# Tuning a nanobody against SecB

An exposed protein surface that mixes acidic groups, amides and a few hydrophobic side chains asks a lot of a binder. The binder has to cover the hydrophobic parts while replacing the hydrogen bonds that the polar groups made with water, and it has to do so without crowding like charges together. A site on SecB, a chaperone of bacterial protein export, posed this problem to a nanobody of 114 residues. All the structures here were computed, and every verdict on binding is a prediction drawn from a modelled interface, with nothing measured.

Target sequence: MKIQLESWKVQDLNLSILQDGSRENNSFGLKTANFFPEDNKKSFGVSFNVDIKDKRFDLNIEAIFIFTAEEEVTEDFKVSNFPKINAPAIAFPFLRAYISNLTLQSGFDPIMLPSINFVNLAEKD

Starting nanobody: DVQLQESGGGLVQAGGSLRLSCAASGSISSFVAMGWWRQAPGKEREFVARISQTGKTDLADSVKGRFTISIDSAENTLALQMNRLKPEDTAVYYCFAYNLRDYWGQGTQVTVSS

Here is the predicted structure of the unmutated complex.
Amino acid sequence: MKIQLESWKVQDLNLSILQDGSRENNSFGLKTANFFPEDNKKSFGVSFNVDIKDKRFDLNIEAIFIFTAEEEVTEDFKVSNFPKINAPAIAFPFLRAYISNLTLQSGFDPIMLPSINFVNLAEKD
Amino acid sequence: DVQLQESGGGLVQAGGSLRLSCAASGSISSFVAMGWWRQAPGKEREFVARISQTGKTDLADSVKGRFTISIDSAENTLALQMNRLKPEDTAVYYCFAYNLRDYWGQGTQVTVSS
């Protein structure tokens, strides 16, 4: 089965500068989800929610990525590694680059999110 | 072909509570997010609350602390719990969901009397 990233967008974006100075530690959180449109049987999606608590700001981003599969999305496909692992792994580098550019253009040292092991992430969910 | 159907509206006195439900004809896992908008007579439709598949919730400032949005996966429904209702909450409440396109319910009337 071949999957192809078709498009993506930032659905929601909140950036807030901390007025009381730096927090002591930076942290980052990532959540993922799939969605399977019923009126287009060859499309599916990955959502990311990224929450960054940096020394100077809070950043929350929700992004959606649309994929096309070669064949219709079956119930077996929905629970397979394609939407849970392969698609997030293809999509995440685009979001990482977006966040790096966003933070740089907002006047901060750019954030470089780490590589994510989506096999491990899928198992913890 | 996806249908959203609201229920649970009605007349309630100020300070009271209502729980709205929205049933989807297909699986709610097909949506990126679901939520509620409302429209009072003579006003534009306004955002009330949203919950995404990642679990993020957003509420309008006017309803924070009073309204709670949730998904019941077992019932395949979206819910809006509305507490401490005010006359200003009187409106038609629309269920909303989004993926490749937007989906809207028919609306349910909520009337809060003084």

Residues are numbered sequentially along each chain, without an antibody numbering scheme.

The site consisted of several strands and a loop running from Phe36 to Asn40. The strands carried acidic Asp12 and Glu62, polar Ser47 and Asn49, and hydrophobic Phe35, Ile64 and Ile66, while the loop added Glu38 and Asp39. In the starting model, the nanobody's CDR2 lay over the polar part of the strands, and CDR1 and CDR3 shared the hydrophobic residues and the loop. A script chose the changes, and each step was built on the best design so far and compared with it.

## Step 1: S52N/T54N

For the S52N/T54N variant, the predicted strength of binding shrank. In CDR2, Ser52 had made a hydrogen bond to the target's Glu62, and Thr54 had rested against the target's Lys31, Thr32 and Asn49. Asparagine can also form hydrogen bonds, but it holds its polar atoms farther from the backbone, which may have suited this spot poorly. The variant could not be placed reliably, and neither change could be blamed alone. Both were dropped.

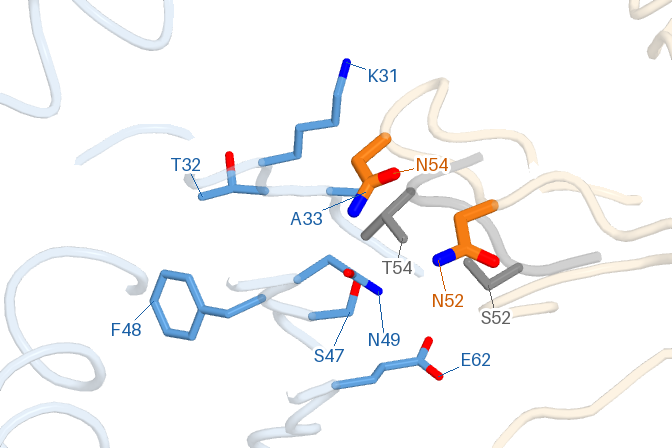
S52N/T54N near the target's Lys31, Asn49 and Glu62, with old side chains in gray, new ones in orange and target residues in blue. Only one of the repeated predictions is pictured each time, with dashes for its possible hydrogen bonds; only those that persist from model to model count as bonds in the text.

## Step 2: T54Y/Y98G

On this prediction, T54Y/Y98G made binding weaker. The pair put a large ring where the compact Thr54 had met the strands, and removed the CDR3 ring, Tyr98, that had leaned on the target's Gln11. Crowding at one position and lost contact at the other were both plausible, but no dependable pose emerged to tell them apart. The starting design stayed.

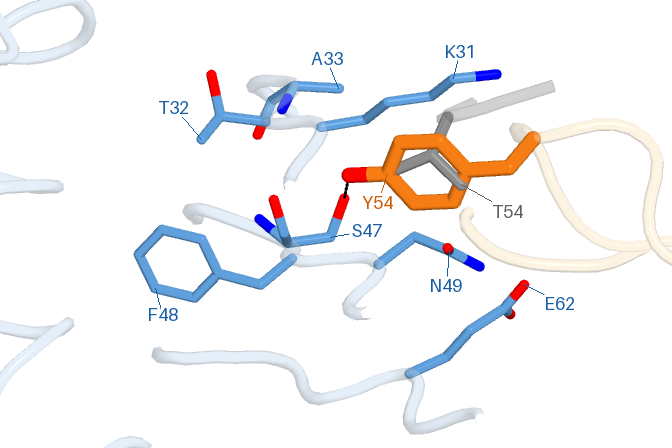
T54Y beside the target's Lys31, Thr32, Ser47 and Asn49.

## Step 3: S29N

With S29N in place, the binder plausibly bound the target about as well as before. Ser29 in CDR1 only grazed the target's Asn34, Phe35 and Phe36, and asparagine did likewise, so the side chain seemed to contribute little. Elsewhere, the hydrogen bond from the binder's Tyr103 to the target's Asp39 disappeared without an evident net cost. The change was not kept.

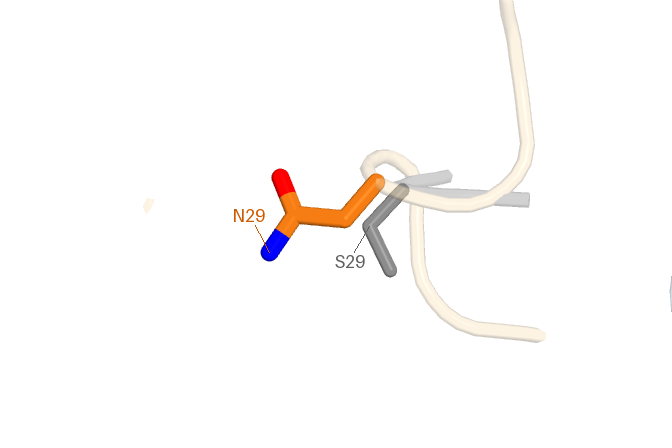
S29N, with no target residue near enough to be drawn.

## Step 4: Y98F

Under the Y98F variant, the modelled interaction with the target was essentially unaffected. The change removed the hydroxyl but kept the ring that had lain against the target's Gln11, suggesting that the hydroxyl was dispensable. That reading was tentative, since the variant's placement was uncertain. Tyr98 remained.

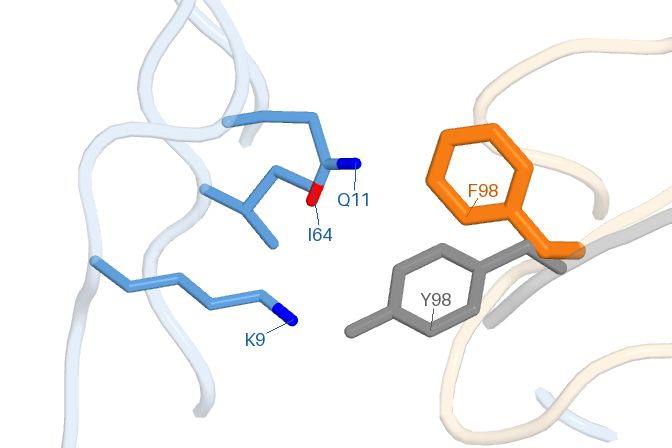
Y98F with the target's Lys9, Gln11 and Ile64.

## Step 5: D58N/Y103S

Against the best design so far, D58N/Y103S was predicted to leave a poorer binder. Asp58 in CDR2 sat near the target's Asp12, so a neutral amide should in principle have eased repulsion. Serine, however, is much shorter than Tyr103 and might not have reached the target's Asp39. No trustworthy pose was available to check either idea, and the pair was discarded.

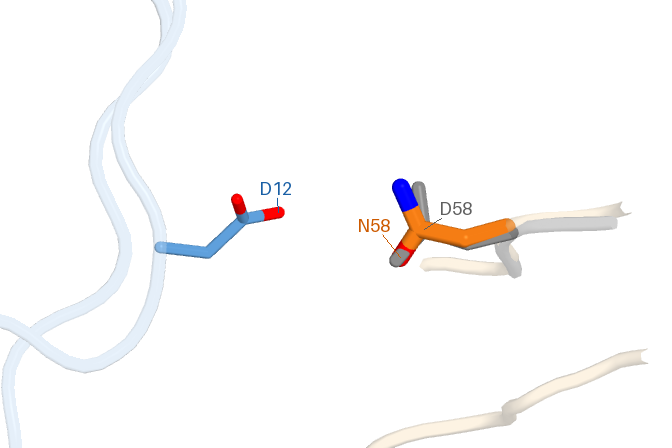
D58N next to the target's Asp12.

## Step 6: G26H/Y103S

With G26H/Y103S, predicted binding weakened. Gly26 in CDR1 had only brushed the target's Glu38, and histidine added bulk and restricted the backbone there. Tyr103, the partner of the target's Asp39, was again shortened, and the complex could not be modelled with confidence. Y103S was common to this setback and the previous one, which cast suspicion on it, although it was never tried alone. Neither change was kept.

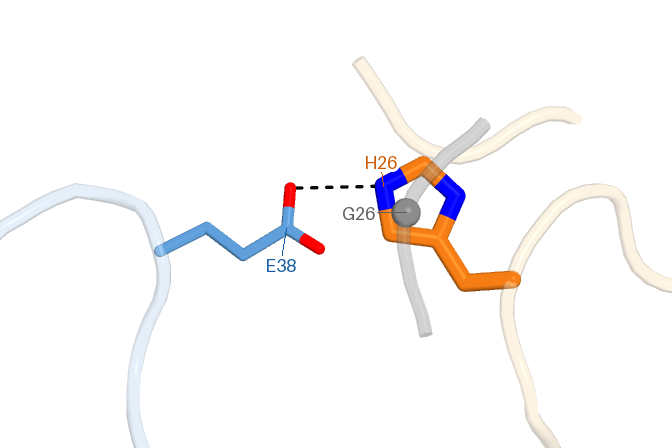
G26H near the target's Glu38.

## Step 7: R50F

For the R50F variant, computed binding strength fell. Arg50 in CDR2 had formed a salt bridge with the target's Glu62, close to the equally acidic Asp12. Phenylalanine offers a carboxylate neither a countercharge nor a hydrogen bond. Although the new pose was uncertain, this single change suggested that the acidic patch favored a positive partner, and Arg50 stayed.

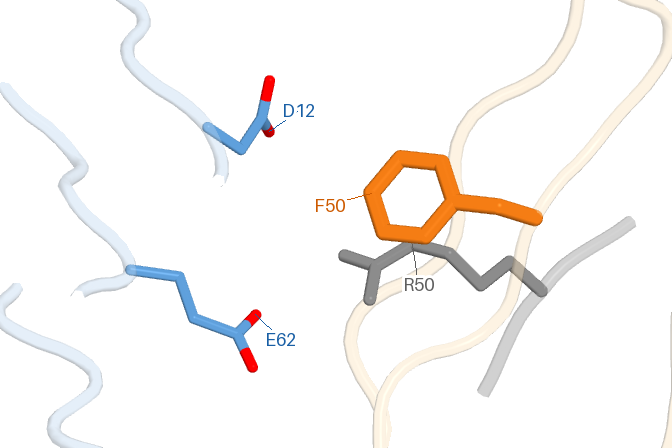
R50F with the target's Asp12 and Glu62.

## Step 8: V32A

On this prediction, V32A made binding far stronger. Val32 in CDR1 had touched the target's Phe35 and Ile64, whereas alanine kept only the contact with Phe35. Meanwhile, the binder's Thr54 gained a hydrogen bond to the target's Glu62. One inference was that valine had been slightly too bulky, and that trimming it let the nanobody settle with CDR2 better seated. On that reading, giving up a local contact improved the fit of the whole interface. This variant became the best design so far.

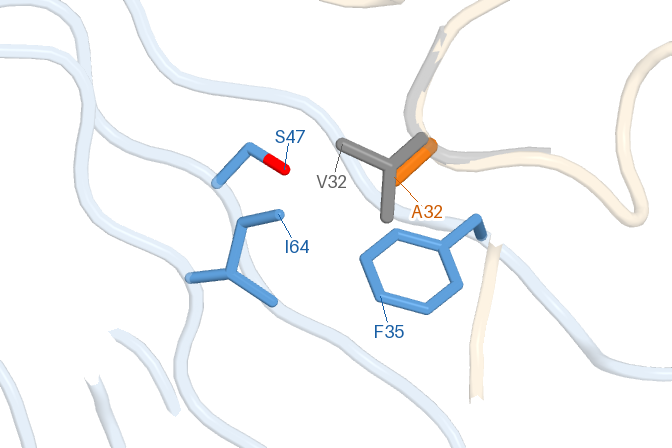
V32A among the target's Phe35, Ser47 and Ile64.

## Step 9: T54D/Y98S

With T54D/Y98S in place, the binder plausibly bound the target far worse. Thr54 now lay against the target's Lys31, Ser47 and Asn49 and was hydrogen-bonded to Glu62, so aspartate would have brought a negative charge up to another. Serine at 98 also removed the ring from beside the target's Gln11. Either could have hurt, and the model gave no reliable placement. The V32A design stood.

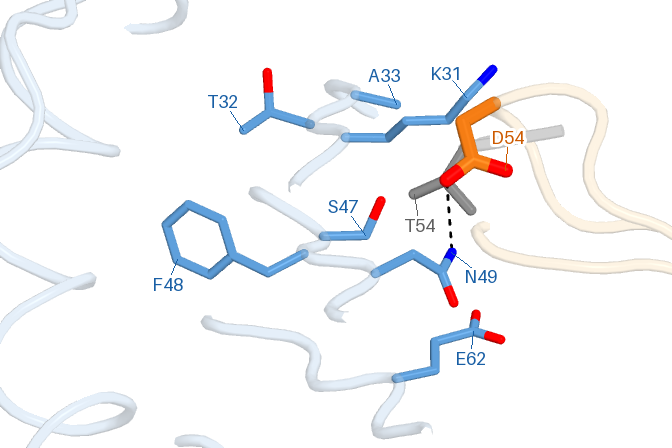
T54D near the target's Lys31, Ser47, Asn49 and Glu62.

## Step 10: D58T/Y98F

Under the D58T/Y98F variant, interaction with the target was predicted to be favored. Thr58 made only faint contact with the target's Asp12, but the like-charge pairing was gone. Phe98 kept the contact with the target's Gln11 and also reached Ile64, a natural neighbor for a nonpolar ring. Y98F alone had made little difference, but that was before V32A, so the gain could not be assigned to D58T with certainty. Both changes were carried forward.

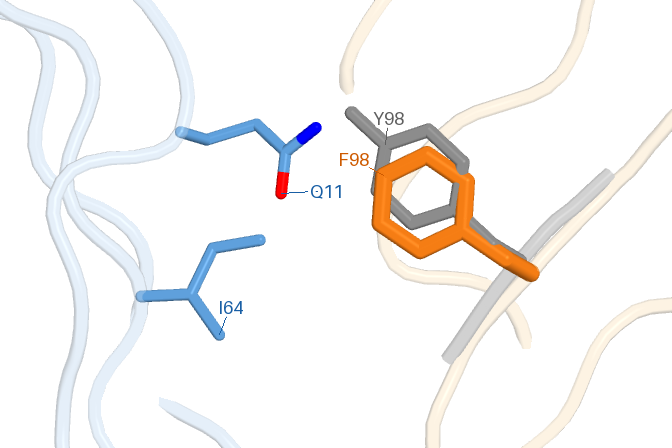
Y98F against the target's Gln11 and Ile64.

## Step 11: T57I

Against the best design so far, T57I was predicted to leave the binder much the same. Neither threonine nor isoleucine at this CDR2 position made lasting contact with the target, so the added hydrophobic surface apparently had nothing to cover. Thr57 was retained.

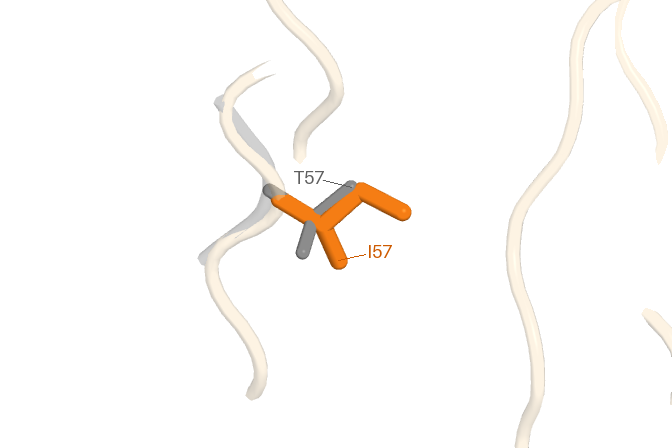
T57I, with no target residue close enough to appear.

## Step 12: T54N

With T54N, modelled binding weakened. Thr54 had fitted against the target's Lys31, Thr32, Ser47, Phe48 and Asn49 while hydrogen-bonding to Glu62. Asparagine kept that bond and added one to Ser47, but of the close packing only the contact with Asn49 survived. The binder's Lys56 also picked up contact with Glu62. The extra hydrogen bond apparently did not make up for the snug fit of threonine's branched side chain, and the change was dropped.

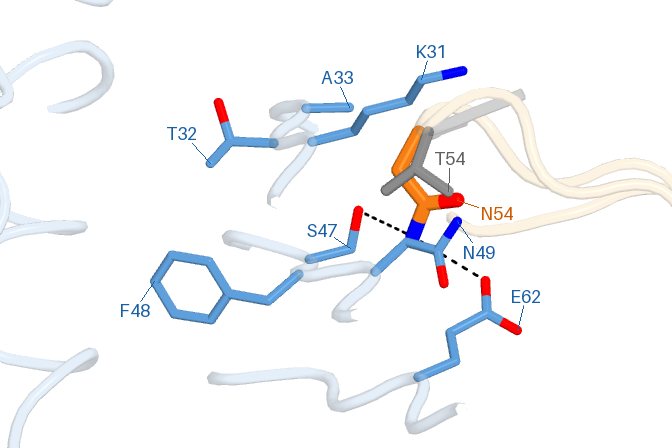
T54N among the target's Lys31, Ser47, Phe48, Asn49 and Glu62.

## Step 13: A32K/T54S

For the A32K/T54S variant, the expected strength of binding shrank sharply. Lysine put a long, charged chain beside the target's Phe35, where even valine had seemed too large. Serine kept a hydroxyl at 54 but lacked the methyl group that probably helped threonine fit the strands. With no dependable pose, the damage could not be apportioned. Both changes were rejected.

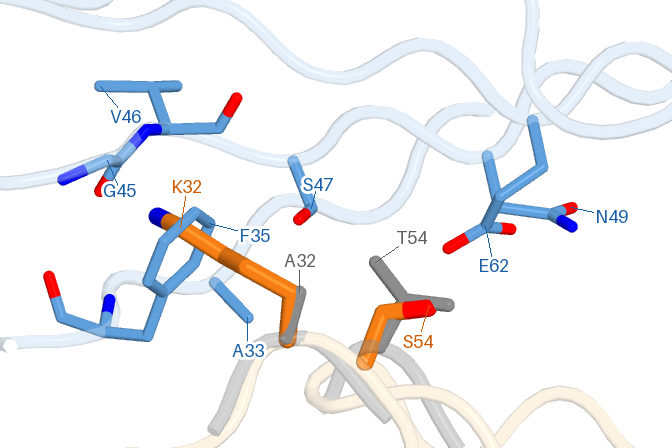
A32K/T54S laid onto the earlier design's pose, near the target's Phe35, Ser47, Asn49 and Glu62.

## Step 14: Q53V/K56Y

On this prediction, Q53V/K56Y made binding stronger. Gln53 had only skimmed the target's Ala33, Asn34 and Phe35, whereas valine sat against Ala33. Lys56 had touched the target's Asn49 and hydrogen-bonded to Asn60. Tyrosine spread across Asp12, Asn49, Asn60 and Glu62 and formed a hydrogen bond to Asn14. The binder's Ser52 also drew closer to Glu62, while Thr54 lost contact with Lys31.

A broad ring with a polar tip can cover such a surface and still hydrogen-bond to it, though Val53 may have shared the credit. The pair entered the best design so far.

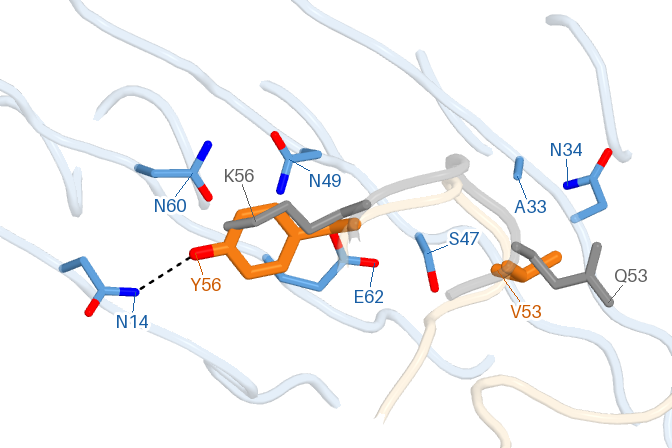
Q53V/K56Y with the target's Asn14, Ala33, Asn49, Asn60 and Glu62.

## Step 15: F31W/S52T

With F31W/S52T in place, the binder plausibly bound the target less well. Trp31, like phenylalanine before it, hardly met the target's Phe35, and Thr52 preserved serine's hydrogen bond and contact with Glu62. The differences lay elsewhere: the binder's Val53 gained contact with Phe35, but its Ser30 came away from the target's Pro37 and Glu38. Added bulk may have shifted CDR1, although the contacts did not show which change was responsible. Neither was kept.

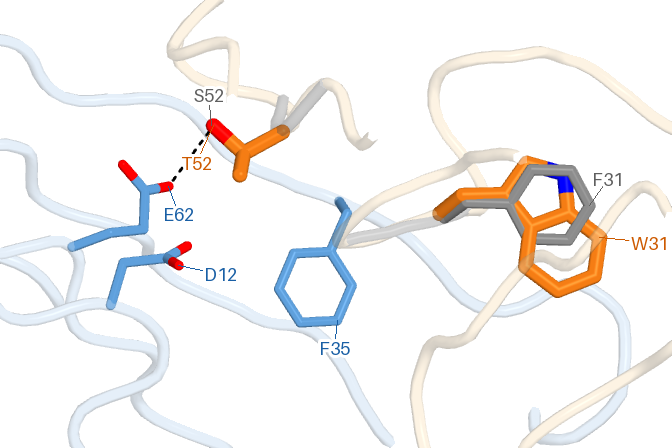
F31W/S52T near the target's Asp12, Phe35 and Glu62.

## Step 16: T54I/T58A

Under the T54I/T58A variant, the computed interaction was strongly disfavored. Ile54 made broad contact with the target's Lys31, Thr32, Ser47, Phe48 and Asn49, but had no hydroxyl to offer Glu62. Ala58 gave up a slight contact with the target's Asp12. The binder's Ser52 also stopped pressing against Glu62, and Tyr56 left Asn60. The lost hydrogen bond was a likely cause, suggesting that packing alone was not enough at 54, but T58A was not tested separately. The pair was discarded.

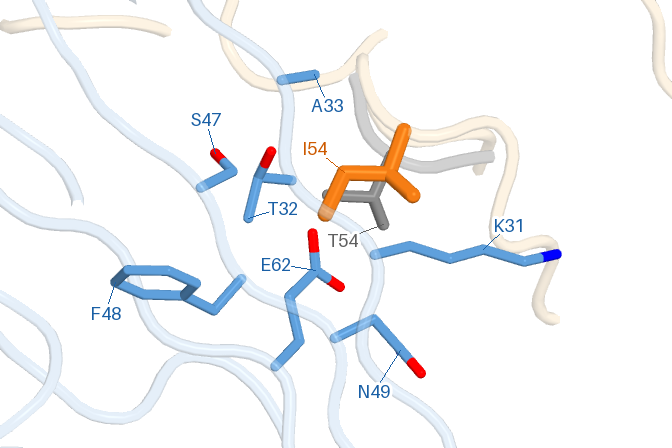
T54I against the target's Lys31, Thr32, Ser47, Phe48 and Asn49, with Glu62 nearby.

## Step 17: F31L/Y56E

Against the best design so far, F31L/Y56E was predicted to give a poorer binder. Leu31 remained marginal to the target's Phe35. Glu56 kept only the contact with the target's Asn49, losing tyrosine's wider coverage and its bond to Asn14, and it brought a negative charge into an acidic region. The binder's Ser52 loosened against Glu62, and its framework Asp1 came near the target's Asp39. These contacts pointed toward Y56E without proving it. Both changes were dropped.

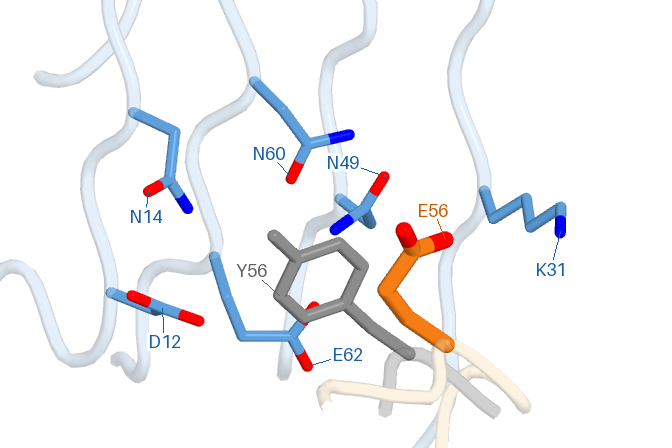
Y56E near the target's Asp12, Asn14, Asn49, Asn60 and Glu62.

## Step 18: T54N/Y56K

With T54N/Y56K, predicted binding declined. Asn54 hydrogen-bonded to the target's Ser47 but lost threonine's packing and its bond to Glu62. Lys56 formed a salt bridge with the target's Asp12, hydrogen-bonded to Asn60 and touched Asn49 and Glu62, though the bond to Asn14 was gone. The binder's Ser52 again eased away from Glu62. Because T54N had already been unfavorable alone, this step did not show how lysine compared with tyrosine. The pair was not kept.

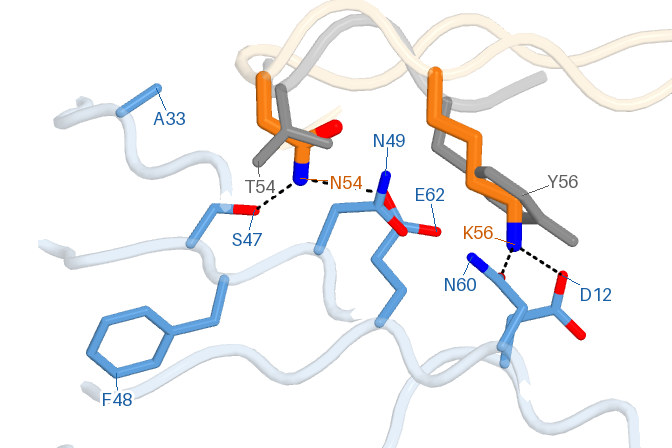
T54N/Y56K with the target's Asp12, Ser47, Asn49, Asn60 and Glu62.

## The final design: V32A/Q53V/K56Y/D58T/Y98F

The best design overall came from step 14. It was predicted to bind far better than the starting nanobody, and its interface was modelled with confidence.

Final nanobody: DVQLQESGGGLVQAGGSLRLSCAASGSISSFAAMGWWRQAPGKEREFVARISVTGYTTLADSVKGRFTISIDSAENTLALQMNRLKPEDTAVYYCFAFNLRDYWGQGTQVTVSS

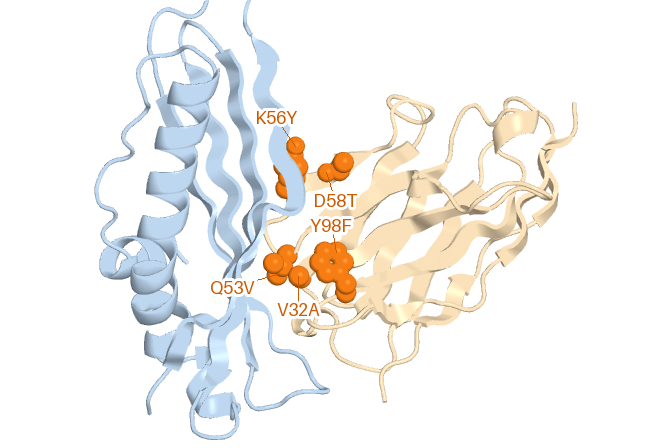
The final complex, with the target in pale blue, the binder in pale orange and the side chains that differ from the start as orange spheres.

## What the predictions favored for SecB

On the polar strands, the predictions favored compact hydroxyl side chains backed by a positive charge. The binder's Ser52 and Thr54 both hydrogen-bonded to the target's Glu62, and Arg50, first paired with Glu62, ended in a salt bridge with Asp12. Thr54 seemed to need both its shape and its hydroxyl, since every variant that replaced it fared worse, although only asparagine was tried alone. Nearby, the favored combination had a tyrosine at 56 reaching the target's Asn14, a small hydrophobic residue at 53 against Ala33, and a neutral residue at 58.

Over the hydrophobic residues, the clearest preference was for a small side chain at binder position 32, against the target's Phe35. A ring at 98 covered the target's Gln11 and Ile64, while the binder's Asn99 and Leu100, never varied, lay across Phe35, Pro37, Asn40 and Ile66. The target's loop was held by backbone hydrogen bonds from the binder's Ser27 to Glu38 and Ser29 to Phe36, by Ser30 against Pro37 and Glu38, and by Tyr103 bonding to Asp39.

The predictions argued against bulk at 32 and against losing Arg50 or Thr54. More tentatively, since the evidence came from paired changes, they disfavored acidic residues facing the target's Asp12 and Glu62, and small side chains at binder positions 98 and 103.